# Engineering a nanobody against an anti-sigma factor antagonist

The target was an anti-sigma factor antagonist from Alphaproteobacteria.

Target sequence: MSGTISVERSDKETVINIKGRFNFEMHSQFRTAYQEDTSKGQKGRKFVIDLSGTEYIDSSALGMLLLLREEAGTNESDIEIINAKPEIRKILETANFQRLFKIS

Starting nanobody, numbered sequentially along the chain: QVQLVETGGGLVQAGGSLRLSCAASGNTSSIDVTGWYRQAPGKQRELVAAIYDDGRTKYADSVQGRFTISRDNAKNAVYLQMNSLTPEDTAVYFCNALAIGGGRTLSARDYWGQGTQVTVSS

Backbone model:
Amino acid sequence: MSGTISVERSDKETVINIKGRFNFEMHSQFRTAYQEDTSKGQKGRKFVIDLSGTEYIDSSALGMLLLLREEAGTNESDIEIINAKPEIRKILETANFQRLFKIS
Amino acid sequence: QVQLVETGGGLVQAGGSLRLSCAASGNTSSIDVTGWYRQAPGKQRELVAAIYDDGRTKYADSVQGRFTISRDNAKNAVYLQMNSLTPEDTAVYFCNALAIGGGRTLSARDYWGQGTQVTVSS
Repeated sequence: MSGTISVERSDKETVINIKGRFNFEMHSQFRTAYQEDTSKGQKGRKFVIDLSGTEYIDSSALGMLLLLREEAGTNESDIEIINAKPEIRKILETANFQRLFKIS
Repeated sequence: QVQLVETGGGLVQAGGSLRLSCAASGNTSSIDVTGWYRQAPGKQRELVAAIYDDGRTKYADSVQGRFTISRDNAKNAVYLQMNSLTPEDTAVYFCNALAIGGGRTLSARDYWGQGTQVTVSS
């Protein structure tokens, strides 16, 4: 087990907390974290990806974040990535994720 | 535009072996990682094994040492060799591919096969 995902849902937003290693081993957990909010046709919902506990990401993690963006409806959903540690923030910025996600 | 077709499932006695095949067609050069998942009745779908485009592999603890994932780039196929099977391995096995494409805007697509049944009898 390289990492864990926890989810907090409210009327306004879904917060996905990712701890440890965020890689393809977490693919099923990550999809489960948001699929109810996207499969019911809920567009315009805010998603917050909290990376404060994230120690490592790889290319599959970037792909999974992009999958969420595609399924949430890119023009109608507000997706924010928060609290990335400096090394992870650099990876996101090198991939130009600031053009696709709000990063703070 | 990736299609995945699983084959090789079936009924096998405990202790036996099966080899699953996942044939990919379409824009297969965009695939970043291919994984085998399984889902037993009443349980959540779980990752069994994955192989990345650079050849790295990962396995669930429950199958480590018994299952081997491999790839044949000439055939655009990913295989799961399953040895020392037990009834706990009984499930529908699905192939999944995560494709990452990047023309002007980086994007990702998630592709699933229809699944193949593996049944391990005692």

All structures and changes in binding described here were predicted by computation, not measured.

1. K58Y/L106P was predicted to stabilize the complex greatly. In CDR2, K58 had rested against target E25 but lay near the positive target R21; tyrosine kept the contact without the like charge. In CDR3, L106 had touched target L66, while proline reached both L66 and L100. Binder Y52 also gained a hydrogen bond to target S60, and binder R56 a salt bridge to target D58, although some framework contacts were lost. Less repulsion and broader hydrophobic contact may both have contributed. This variant became the parent sequence.

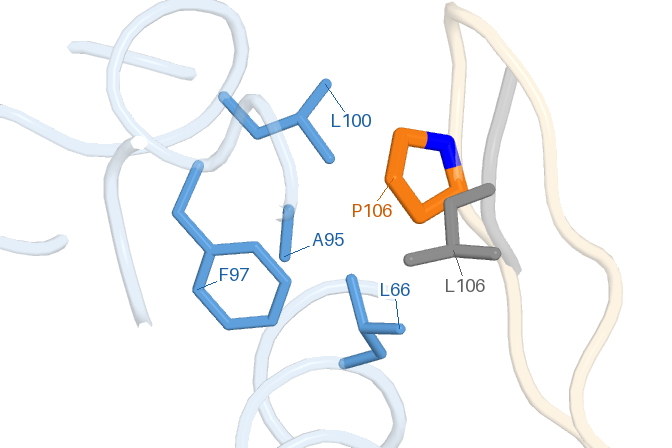
L106P beside target L66, A95, F97 and L100, with the old side chain in gray, the new one in orange and target residues in blue. These views use one predicted model apiece and draw its polar contacts as dashes; the text counts only contacts that most of the models share.

2. G35Y/A50N/Y58W had a strongly negative predicted effect. G35 in CDR1 had only grazed target F24, A50 in CDR2 had sat against that ring, and binder Y58 had met target E25. The variant could not be placed reliably, so its contacts were unknown. Larger side chains may have crowded the space around F24, and the parent sequence was kept.

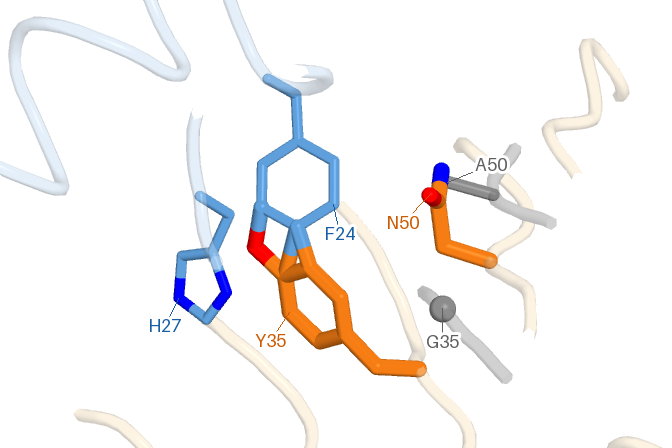
G35Y and A50N near target F24 and H27.

3. With G35D/A108L, the modelled interaction became much weaker, and no dependable binding mode emerged. A108 in CDR3 had fitted against G63, L66 and L67 on a target helix, where leucine may have been too bulky. Aspartate at binder position 35 would also have put a charge beside the nonpolar target F24. Neither mutation was retained.

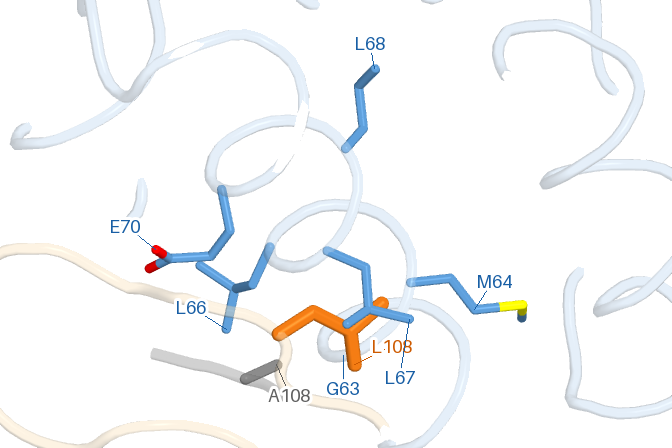
A108L laid onto the earlier design's pose, among target G63, M64, L66, L67 and E70.

4. V33I/Y58E was expected to hurt binding considerably. In CDR1, isoleucine kept the contact of V33 with target F24 and added one with S60. However, glutamate replaced the contact between binder Y58 and target E25 with a pairing of negative charges, and binder D32 lost its hydrogen bonds to target S59 and S60. These changes probably outweighed new CDR3 contacts with target N96. The parent sequence stood.

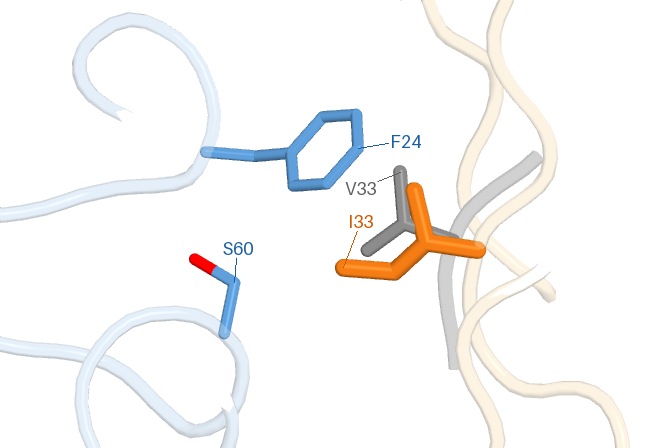
V33I beside target F24 and S60.

5. V33W/A108L was predicted to destabilize the complex severely and was discarded. Binder V33 had lain against target F24, and binder A108 against target G63, L66 and L67. No trustworthy arrangement was found for the variant, perhaps because both sites were too tight for the added bulk. A108L had now appeared in two unfavorable variants, though never alone.

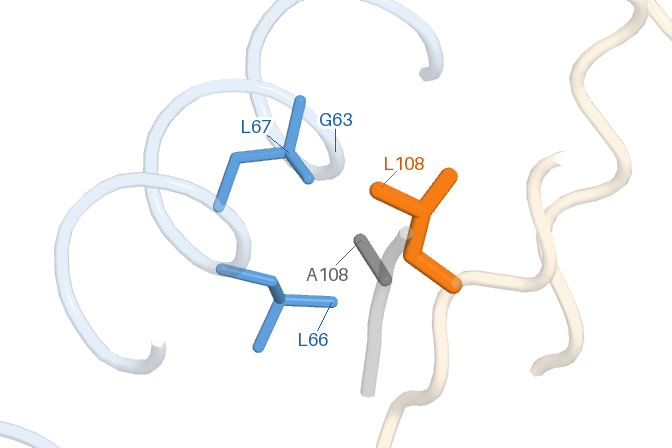
A108L facing target G63, L66 and L67.

6. For A50D/R56V/I100V, the predicted effect was large and negative, and the binding geometry was uncertain. A50D introduced a charge beside target F24, R56V removed the CDR2 side chain that paired with target D58, and I100V shortened a CDR3 residue touching target G63. Burying an acid or losing the salt bridge could each have been costly, but the effects could not be separated. The parent sequence was unchanged.

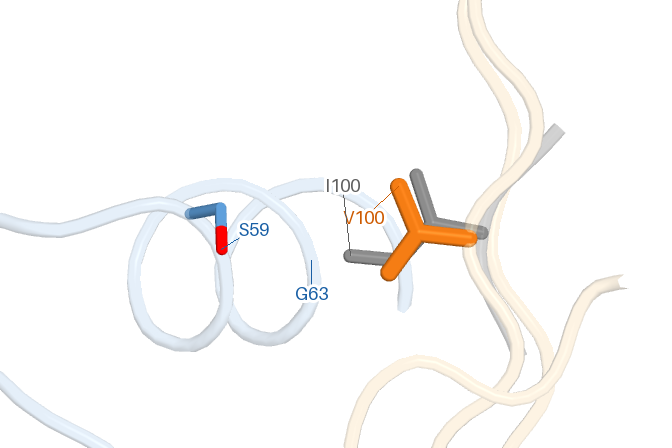
I100V near target S59 and G63.

7. D32S/I100S weakened the modelled interaction sharply and was not carried forward. In CDR1, D32 had formed hydrogen bonds with target S59 and the backbone of S60, while binder I100 had covered target G63. Neither serine made a lasting contact, probably because serine was too short to fill either role. Binder Y52 also lost its hydrogen bond to target S60, although framework W112 regained contact with target H27.

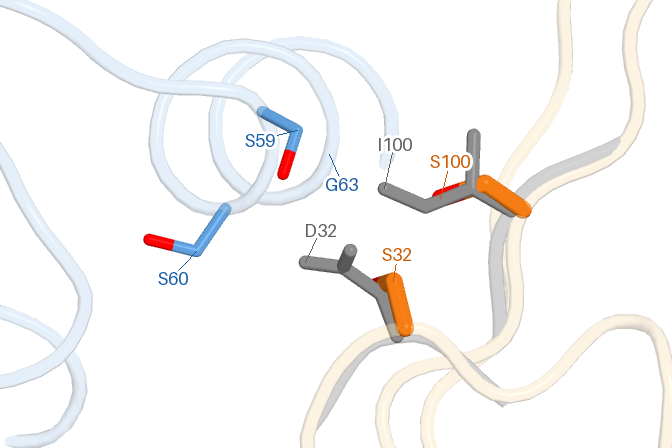
D32S and I100S opposite target S59, S60 and G63.

8. G103L/P106A/D110N, all in CDR3, was expected to hurt substantially, and the variant had no reliable placement. G103 had made no persistent contact, but P106 had lain against target L66 and L100. D110 had formed a hydrogen bond with target H27 and a salt bridge with R31, despite the nearby negative E71. The mutations removed that charge, reduced a hydrophobic side chain and may have altered the loop's shape. None was kept.

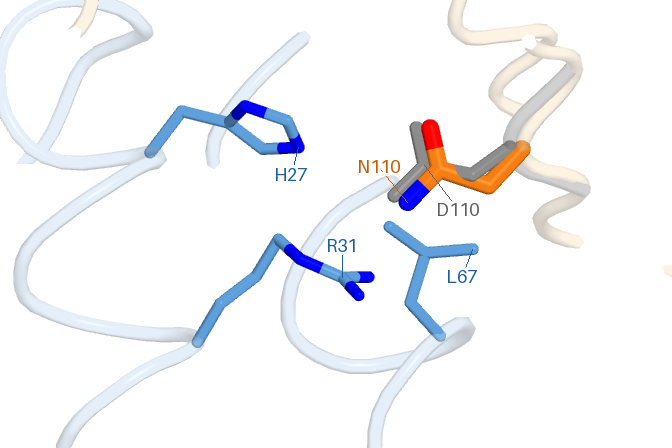
D110N laid onto the earlier design's pose, near target H27, R31 and L67.

9. L98E/I100L/R109T was predicted to be strongly destabilizing. Within CDR3, L98 had nestled among target F24, S60, G63 and L67, I100 had touched G63, and R109 had only brushed L67. The new contacts could not be established. Placing glutamate in the largely nonpolar site of L98 seemed the likeliest cause, and the parent sequence was retained.

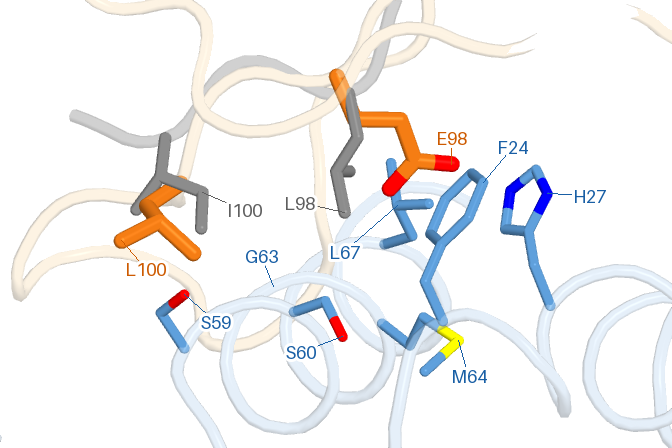
L98E and I100L laid onto the earlier design's pose, with target F24, S60, G63 and L67 among the surrounding residues.

10. The modelled interaction was also far weaker with Y52D/L98S/R109K, which yielded no credible binding mode and was set aside. Y52 in CDR2 had combined ring contacts with hydrogen bonds to target D58, S60 and the F24 backbone. Aspartate lacked that reach and might have repelled target D58. Serine at binder position 98 gave up hydrophobic surface, whereas R109K was a conservative change at the edge of the interface.

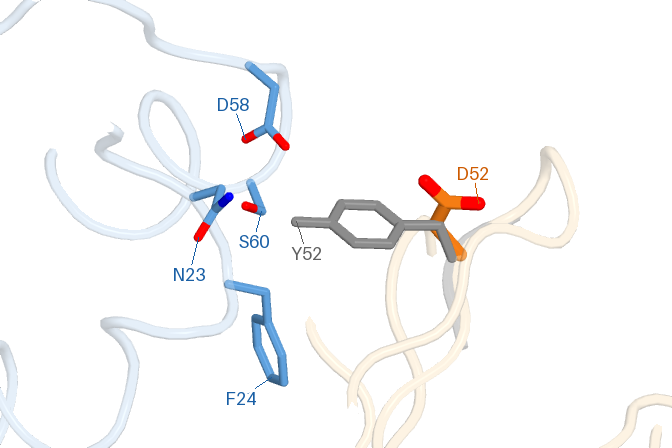
Y52D laid onto the earlier design's pose, beside target N23, F24, D58 and S60.

11. S30I/R109G had a positive predicted effect. Position 30 in CDR1 made no steady contact before or after mutation, and glycine at binder position 109 skimmed target L67 as arginine had. The mutated residues' own contacts therefore did not explain the gain. Elsewhere, binder D32 and I100 settled against target S59, and binder G103 formed a backbone hydrogen bond with target N96, suggesting a small adjustment of the loops. This variant became the parent sequence.

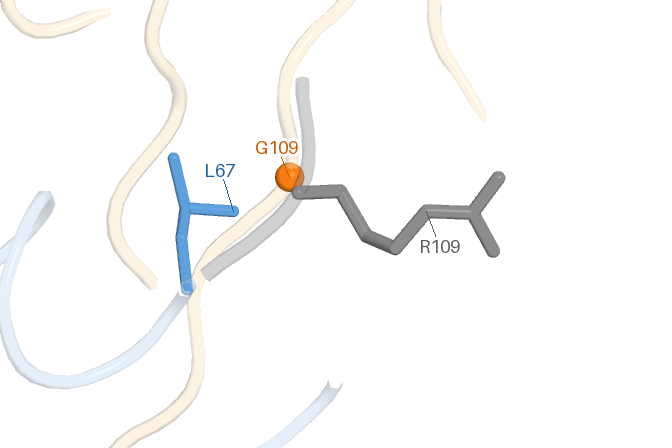
R109G near target L67.

12. Y52T/D110E was predicted to destabilize the complex markedly. Threonine lost the contacts that binder Y52 had made with target F24, D58 and S60, and binder D32 let go of target S59 and S60. Glutamate preserved the interactions of binder D110 with target H27, R31 and L67, though it lay near the negative E71. Loss of the tyrosine was the more plausible cause, and both mutations were dropped.

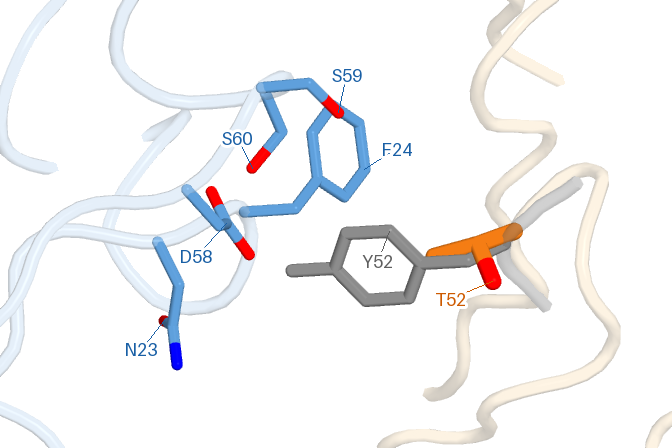
Y52T opposite target N23, F24, D58, S59 and S60.

13. I100H/S107N was expected to hurt a great deal, and its position on the target was unresolved. Binder I100 had rested on target S59 and G63, while S107 in CDR3 had lightly touched target L66 and E70. A polar ring may have fitted the helix surface less well than an aliphatic side chain, although the asparagine could also have contributed. The parent sequence remained.

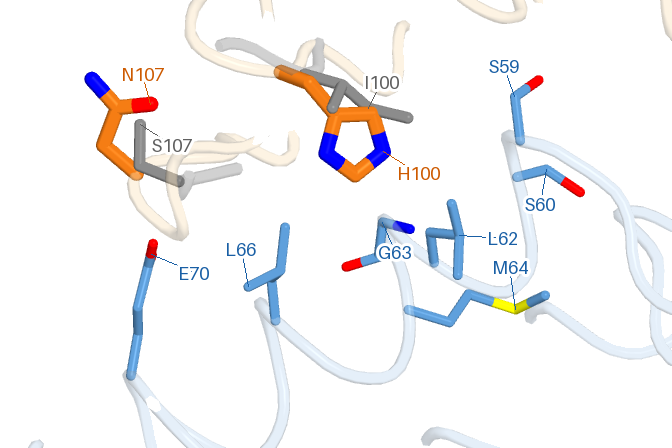
I100H and S107N laid onto the earlier design's pose, near target S59, G63, L66 and E70.

14. R104E/D110V made the modelled interaction much weaker and was not adopted. R104 in CDR3 had formed a backbone hydrogen bond with target R99 despite their like charges; glutamate, though opposite in charge, made no stable contact. Valine lost the interactions of binder D110 with target H27, R31 and L67 and touched E70 instead. The nanobody shifted, bringing its I100 against target L62 and breaking the hydrogen bonds of its D32. Losing the polar anchor at position 110 may have allowed this movement.

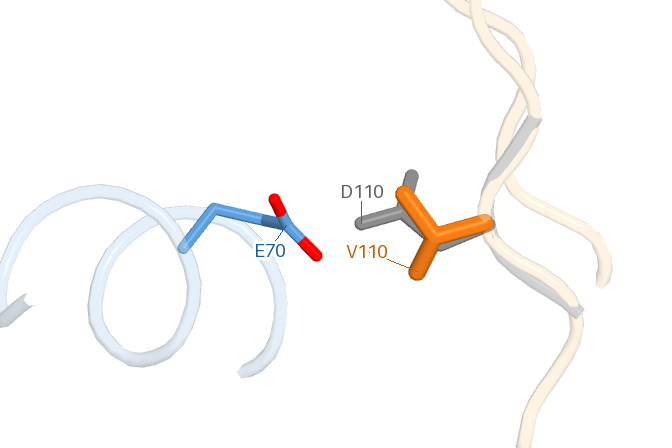
D110V near target E70, with the old binder laid onto the new pose.

15. The predicted effect of D32H/N96S/G109I was strongly negative, with no well-defined complex. Histidine replaced the binder aspartate that had bonded to target S59 and S60, and may have been unable to reproduce that geometry. In CDR3, N96 had been only marginally in contact with target F24 and H27, and G109 with L67, but changing them could have disturbed the loop. The parent sequence was kept.

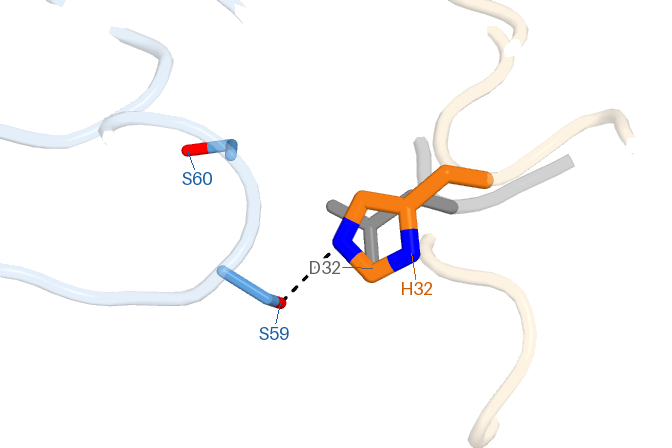
D32H beside target S59 and S60.

16. D53S/I100V/G102L was predicted to stabilize the complex. Position 53 in CDR2 had no persistent contact as either residue. Valine at binder position 100 kept the contact with target G63 but lost S59. In CDR3, G102 had made no steady contact, whereas leucine lightly touched target L62, L66, A95 and F97. This added hydrophobic contact may have helped, but it was slight and did not clearly explain the gain, especially as binder Y52 lost its hydrogen bond to target S60 and binder D110 its salt bridge to R31. The result suggested that I100V alone had not caused the decline in variant 6. All three mutations were retained.

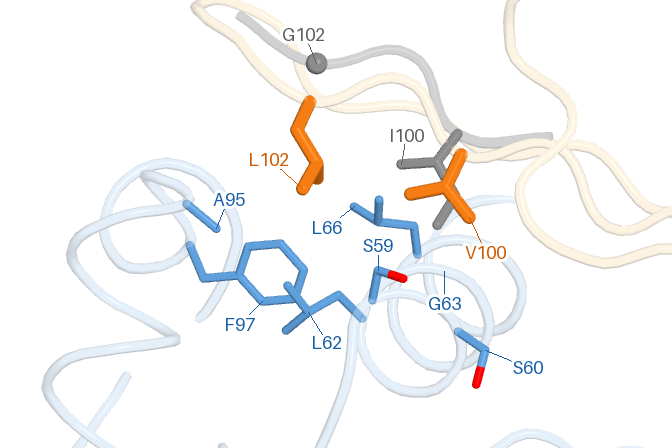
I100V and G102L near target S59, L62, G63, L66, A95 and F97.

Variant 16 was the best design overall, carrying S30I/D53S/K58Y/I100V/G102L/L106P/R109G. Its interface was modelled with confidence, and its predicted binding was far better than that of the starting nanobody.

Final sequence: QVQLVETGGGLVQAGGSLRLSCAASGNTSIIDVTGWYRQAPGKQRELVAAIYSDGRTYYADSVQGRFTISRDNAKNAVYLQMNSLTPEDTAVYFCNALAVGLGRTPSAGDYWGQGTQVTVSS

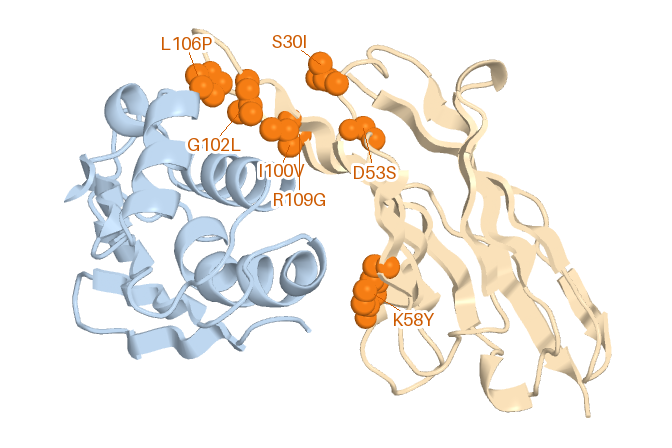
The final complex, with the target in pale blue, the binder in pale orange and side chains that differ from the start as orange spheres.

Because mutations were always tested in combination, the preferences of individual positions remain inferences. The predictions favor a nonpolar, closely fitted surface around target F24, supplied by binder V33, L47, A50 and L98, with glycine left at position 35. Along the target helix bearing G63, L66 and L67, they favor leucine at binder position 98, valine or isoleucine at 100 and alanine at 108, with P106 reaching toward target L100.

Around this core, the predictions favor specific polar partners: binder D32 for target S59 and S60, binder Y52 for the target F24 backbone and D58, binder R56 for target D58, and binder Y37 and D110 for target H27. The salt bridge to target R31 appeared dispensable. Near target R21 and E25, they favor a neutral tyrosine at binder position 58 over either charge. They disfavor charge or bulk beside target F24, polar replacements at binder positions 98 and 100, a larger residue at 108, and the loss of binder D32, Y52 or D110.